The target is a helix-turn-helix domain-containing protein from Aquiflexum.

Target sequence: MEQEHVDLKSKQMKVGPIDGFIRSIRNDPRICISHIGLFTVLYHQQLEYGGQAPFPISRDEIMEAAKISSTATYFKILNQLADYGYIRYMPTYNRMKNSKVQII

Starting nanobody, numbered sequentially along the chain: QVQLQESGGGLVQAGGSLRLSCAASGSTPIFHRRDWDRQAPGKQRELVATINIFGNTYYADSVKGRFTISRDNAKNTVYLQMNSLKPEDTAVYYCNAMYIDAGGFYDFYWGQGTQVTVSS

Co-folded model of the target and the binder:
């Protein structure tokens, strides 16, 4: 049997957050353009906080940046990203604190 | 250096069962996600099952109810229990792991694959 030329170092790959997300959703049929758009805005927000994880989010600010006009649509997509395992969403019901997101 | 090793493949008759294993060795992190993919000859690679760091799972429609992904963190191993096997399940099965480091970089790892052949 021919031994496949396998470089064990080639059995891994390290990429940045956008490329990593795109690769991570490659075979997930539940992900659509809206999820990709919202993820991109969330990643930008993380950069605004110096790469902090988790990082705070404001609904109105994220909706404005993502061009989402409906709060129902915003929460649907956000909760789907969390349910599908691409983010951890940590909501707050205390108006003195921001909700937080961690990209996973 | 992380290495993934699949095992448990082989030849089985339709209706039978197999359990695949994928052990991770080396200086392994706690992976954010472990996957099983498969690729049949002449076909695109497809996701079969996923388990994330919180234990949440996802299954492709074609295997849902027949396959179960699980993990043993003490052995750093993920399993795919495949029941009620059909000839269309014949493929090379690959295990994958994903880790996101503190800088937000994604580390993807994959194994060499293990052949599963289901005879009619």
């Amino acid at each position: 049997m021919e031994q496949e030329h396998v470089d064990l170092k080639s059995k891994q790959m390290k990429v940045g957050p956008i490329d990593g997300f795109i690769r991570s959703i490659r075979n997930d049929p539940r992900i659509c353009i809206s999820h990709i758009g919202l993820f991109t805005v969330l990643y930008h927000q993380q950069l605004e906080y110096g790469g902090q994880a988790p990082f705070p989010i404001s609904r109105d600010e994220i909706m404005e940046a993502a061009k989402i006009s409906s709060t129902a649509t915003y929460f649907k997509i956000l909760n789907q990203l969390a349910d599908y395992g691409y983010i951890r969403y940590m909501p707050t019901y205390n108006r003195m604190k921001n909700s937080k997101v961690q990209i996973i | 250096q992380v290495q993934l090793q699949e095992s448990g493949g082989g030849l089985v008759q339709a209706g039978g069962s197999l359990r695949l294993s994928c052990a991770a060795s080396g200086s392994t992190p706690i992976f954010h996600r472990r996957d099983w993919d498969r690729q049949a000859p002449g076909k695109q690679r497809e996701l079969v099952a996923t388990i994330n760091i919180f234990g949440n799972t996802y299954y492709a429609d074609s295997v849902k109810g027949r396959f179960t992904i699980s993990r043993d963190n003490a052995k750093n191993t993920v399993y795919l229990q495949m029941n009620s096997l059909k000839p269309e399940d014949t493929a090379v099965y690959y295990c994958n792991a994903m880790y996101i480091d503190a800088g937000g970089f994604y580390d993807f790892y994959w194994g060499q694959g293990t052949q599963v052949t289901v005879s009619s």

The structures and binding effects described here are a prediction model's estimates, presumably reasonable but not measured.

## Candidate 1: R33P

In the binder's CDR1, R33 rests against target S24 and hydrogen-bonds to its backbone. With R33P, the candidate ranks far worse than the starting design, which remains the incumbent. No reliable pose emerges. Proline cannot donate a hydrogen bond and restricts the backbone, and either property could be responsible.

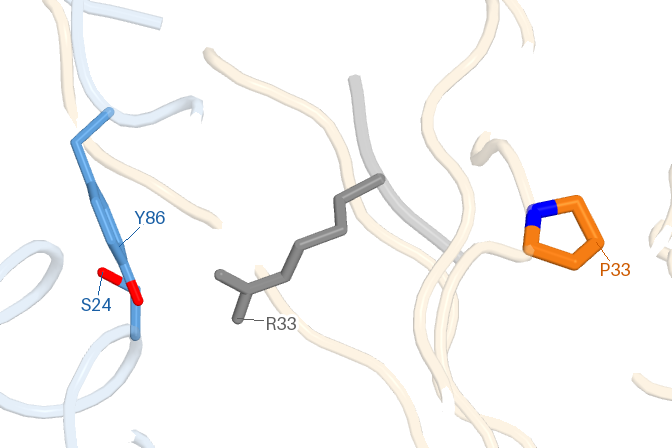
R33P laid onto the earlier pose near target S24 and Y86, with the old side chain gray, the new one orange and target residues blue. The close-ups each come from a single predicted structure, whose polar contacts are dashed; the text counts only contacts that most of the models share.

## Candidate 2: Y106N

Binder Y106, in CDR3, pairs its backbone with target V15 and lies against P17, G20 and F21. Y106N leaves the modelled interaction essentially unchanged and is not kept. Asparagine preserves the backbone bond and the G20 contact but gives up P17 and F21. Elsewhere, binder H32 leaves target I104, and R33 alters its bonding to S24. The aromatic ring appears dispensable.

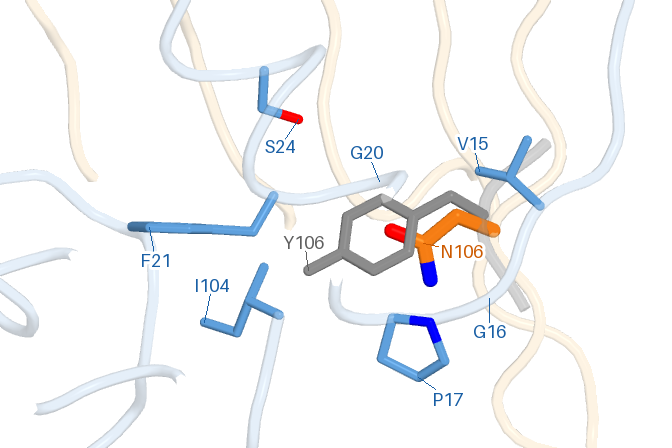
Y106N with target V15, G16, P17, G20, F21, S24 and I104.

## Candidate 3: F54L

The binder's CDR2 places F54 against target R88 and I104. F54L strengthens the modelled interaction and becomes the incumbent. Leucine retains only the I104 contact, so added contacts cannot explain the gain. An aliphatic side chain may simply fit here more comfortably than a rigid ring.

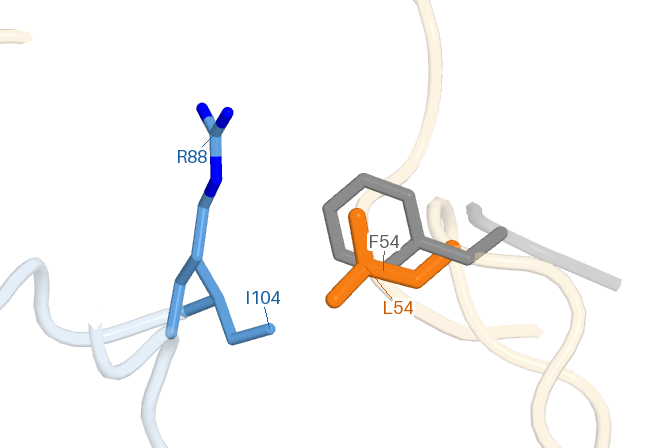
F54L beside target R88 and I104.

## Candidate 4: F105A

Binder F105, in CDR3, covers target K14, V15 and G16. The F105A candidate ranks about level with the incumbent and is set aside. Alanine reaches only K14, which suggests that the ring's wider coverage contributes little.

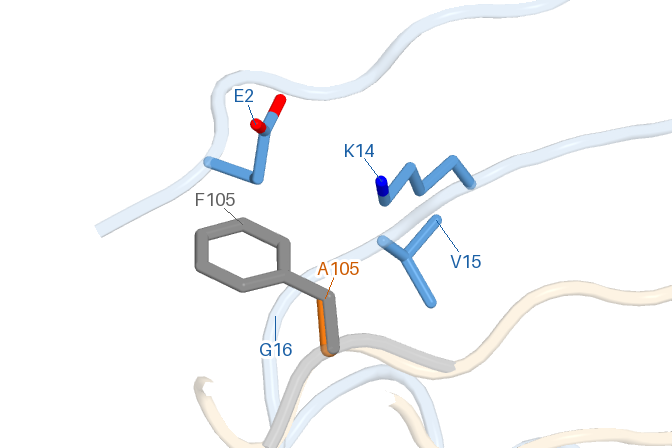
F105A with target E2, K14, V15 and G16.

## Candidate 5: G104Y

The neighboring binder residue, G104, only grazes target P17. G104Y weakens the modelled interaction and is dropped. Tyrosine reaches target L47 and G51 and hydrogen-bonds to the G51 backbone, while binder F105 loses target V15. The loop may need glycine's flexibility or small size more than it needs these new contacts.

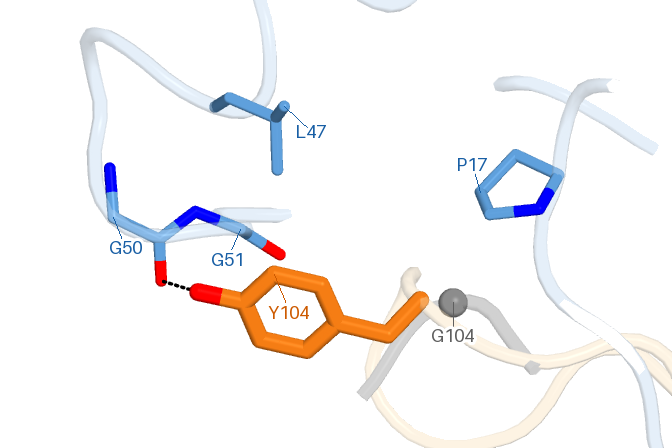
G104Y near target P17, L47, G50 and G51.

## Candidate 6: D107G

Further along CDR3, binder D107 leans on target K14. D107G makes no appreciable difference to the ranking, so aspartate stays. Glycine merely brushes target M13 and K14, and binder Y58 loses its contact with target P29. Despite the nearby lysine, the negative charge seems to offer little net benefit.

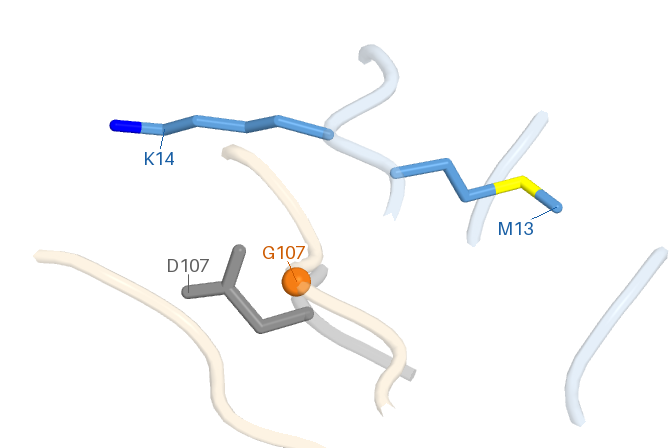
D107G beside target M13 and K14.

## Candidate 7: F108Y

Binder F108 forms a backbone hydrogen bond with target M13 and nestles among M13, V15, G20 and R23. F108Y ranks far worse and is discarded. The model cannot place this candidate with confidence. Since the substitution adds only a hydroxyl, the site is probably too snug or too nonpolar to accept one.

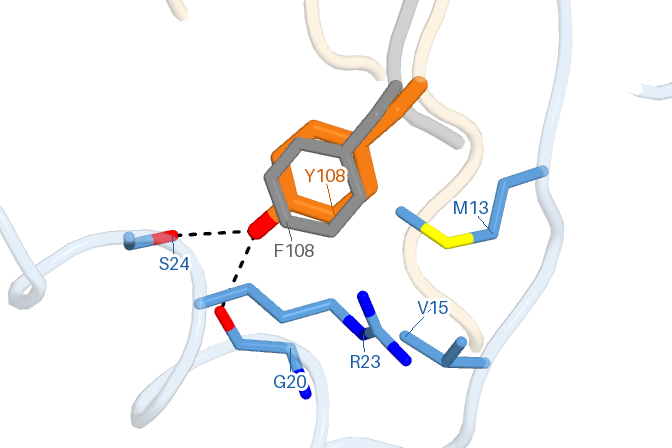
F108Y among target M13, V15, G20, R23 and S24.

## Candidate 8: Y58D

On the CDR2 side, binder Y58 lies against target P29 and R30. The modelled interaction gets weaker with Y58D, and tyrosine is retained. Aspartate scarcely reaches R30 and forms no salt bridge. A broad ring apparently serves this loop better than a short side chain of complementary charge.

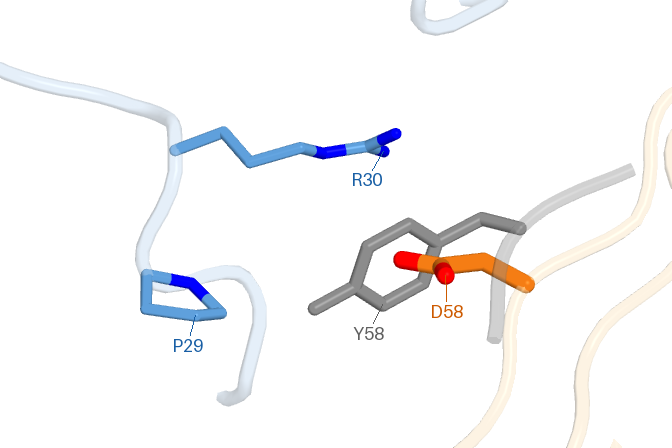
Y58D near target P29 and R30.

## Candidate 9: Y106E

Y106E replaces the binder tyrosine that pairs with target V15 and touches P17, G20 and F21. It ranks far below the incumbent and is not adopted. No dependable pose is found. Because neutral asparagine is tolerated, the likely cost is placing a charge against this largely nonpolar patch.

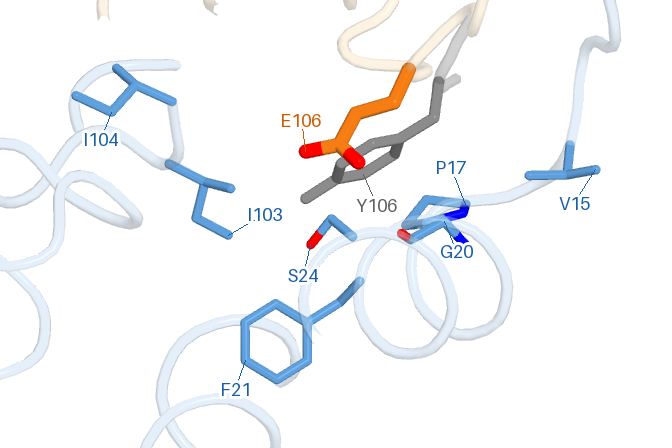
Y106E laid onto the earlier pose, with target V15, P17, G20, F21, S24, I103 and I104.

## Candidate 10: Y106H

Y106H puts a smaller, polar ring in place of the same tyrosine on target P17, G20 and F21. The modelled interaction is much weaker, and the incumbent stands. Histidine keeps the V15 backbone bond and touches P17 and G20, but not F21. Binder R33 changes its bonding to target S24, and Y58 loses P29. Asparagine gives up more of this patch without penalty, so the contacts do not explain the drop.

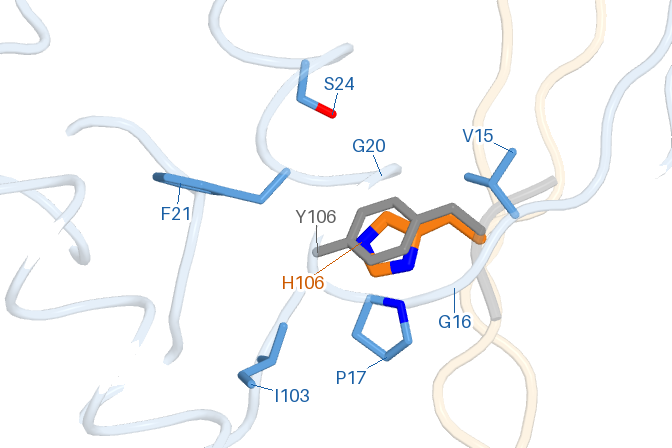
Y106H with target V15, G16, P17, G20, F21, S24 and I103.

## Candidate 11: L54M

Binder L54 touches target I104 in the incumbent. L54M ranks about the same, and leucine is kept. Methionine touches both I104 and R88, as the original phenylalanine does. The R88 contact therefore seems not to decide the outcome, and aliphatic character may be what suits this position.

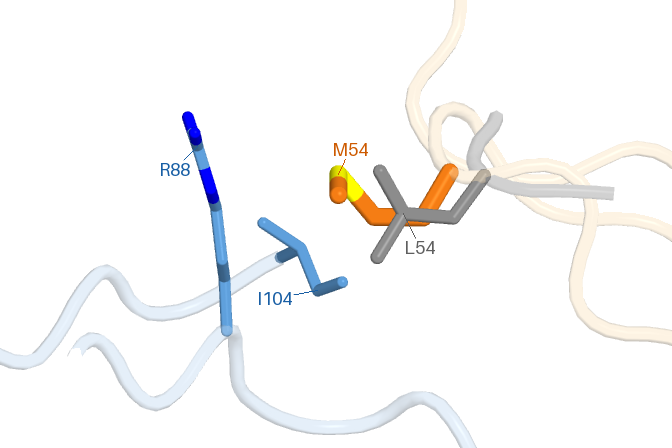
L54M beside target R88 and I104.

## Candidate 12: M98Y

Near the base of CDR3, binder M98 has no consistent contact with the target. M98Y makes the modelled interaction stronger, and the incumbent becomes F54L+M98Y. Tyrosine meets target S24 and I104 and hydrogen-bonds to the I104 backbone. Binder R33 also gains a hydrogen bond to target Y86, although F108 loses its packing against M13. The ring probably fills unused space while presenting a hydroxyl to an available partner.

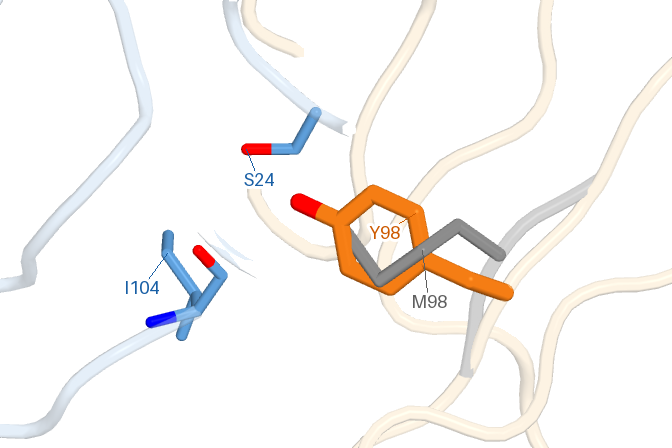
M98Y with target S24 and I104.

## Candidate 13: D107N

D107N exchanges the binder carboxylate resting on target K14 for an amide of similar size. The candidate ranks better and takes over as incumbent. Asparagine still touches K14. Binder F108 regains target M13, and N52 picks up target I104 as L54 releases it. Glycine also removes the charge but brings no gain, so the benefit may require a neutral side chain that still reaches K14.

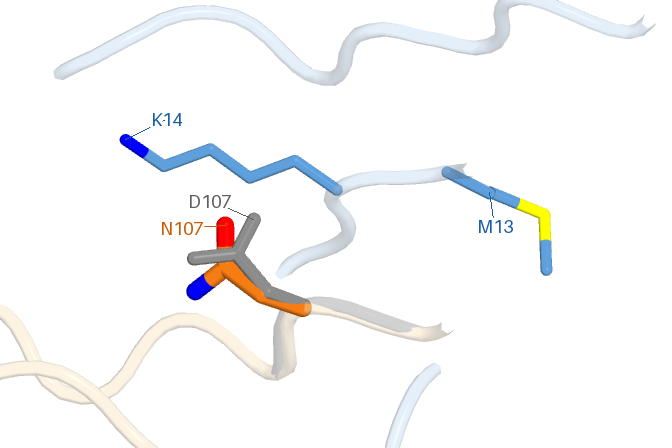
D107N beside target M13 and K14.

## Candidate 14: Y106W

Y106W enlarges the binder ring that covers target P17, G20 and F21. The modelled interaction holds steady, and tyrosine remains. Tryptophan keeps those contacts and the V15 backbone bond, and extends to target I103. Binder L54 regains target I104, but R33 loses its bond to Y86 and F105 loses V15 and G16. The gains and losses may cancel.

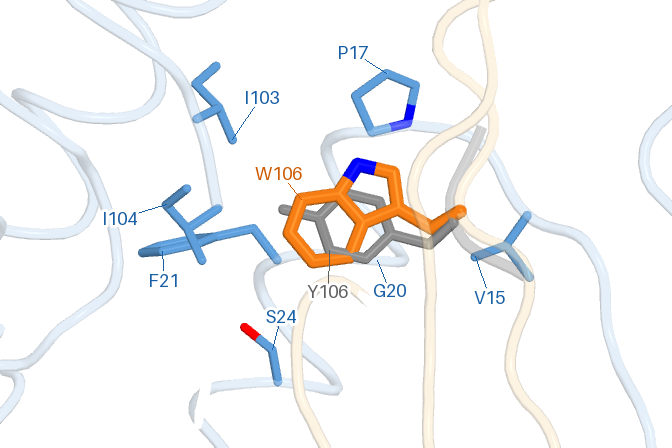
Y106W with target V15, P17, G20, F21, S24, I103 and I104.

## Candidate 15: N107P

Binder N107 touches target K14 and sits between Y106 and F108, both of which pair with the target's backbone. N107P ranks far worse and is rejected. Proline still touches K14, but binder F108 shifts its packing from target M13 to S24, R33 shifts from S24 to Y86, and N52 loses I104. Proline's constrained backbone probably distorts this strand-like stretch of CDR3.

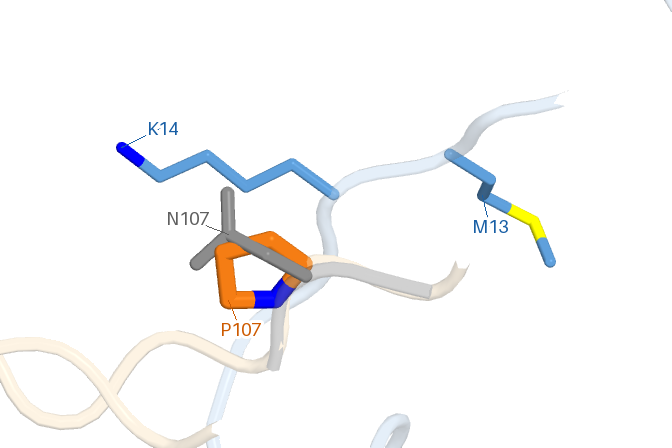
N107P beside target M13 and K14.

## Candidate 16: N107L

N107L gives the binder a hydrocarbon side chain where asparagine meets target K14. The ranking is effectively unchanged, so asparagine stays. Leucine keeps the K14 contact, while binder F105 loses target E2. The amide is apparently not essential, consistent with a preference for a neutral side chain that can lie along the lysine.

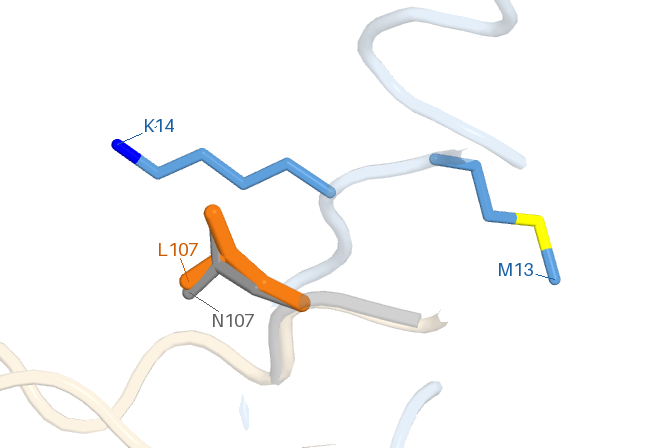
N107L beside target M13 and K14.

## The resulting design

The best design is F54L+M98Y+D107N. It ranks far better than the starting nanobody, and its interface is predicted with confidence.

Final sequence: QVQLQESGGGLVQAGGSLRLSCAASGSTPIFHRRDWDRQAPGKQRELVATINILGNTYYADSVKGRFTISRDNAKNTVYLQMNSLKPEDTAVYYCNAYYIDAGGFYNFYWGQGTQVTVSS

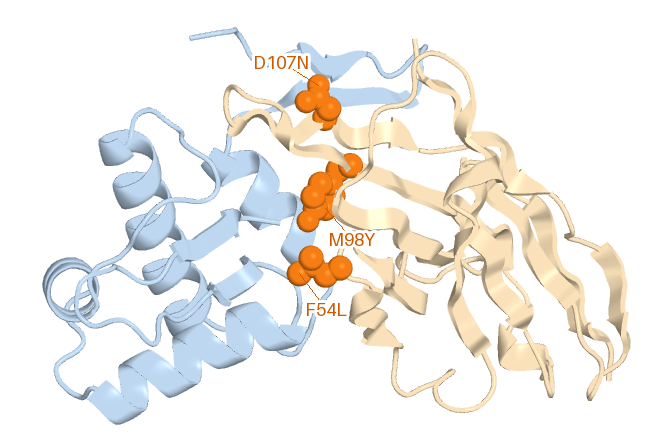
The whole final complex, with the target pale blue, the binder pale orange and the side chains that differ from the start as orange spheres.

## What the target wants

The predictions favor a binder that runs alongside the target's K11 to V15 strand, with backbone hydrogen bonds from binder Y106, F108 and W110 to target V15, M13 and K11. Within this stretch, they favor phenylalanine at 108 and asparagine or leucine at 107. Binder position 106 accepts tyrosine, tryptophan or asparagine, and 105 tolerates alanine. Binder D101 forms a salt bridge with target K14, although its importance is untested.

Around target S24, Y86, R88 and I104, the predictions favor binder R33 and Y98 for packing and hydrogen bonding, with leucine or methionine at 54. Binder Y58 supplies a useful ring against target R30.

The substitutions to avoid in the binder are proline at 33 or 107, tyrosine at 104 or 108, aspartate at 58, and glutamate or histidine at 106. Extra contacts alone do not ensure stronger predicted binding: they appear to help when the existing CDR3 arrangement can accommodate them.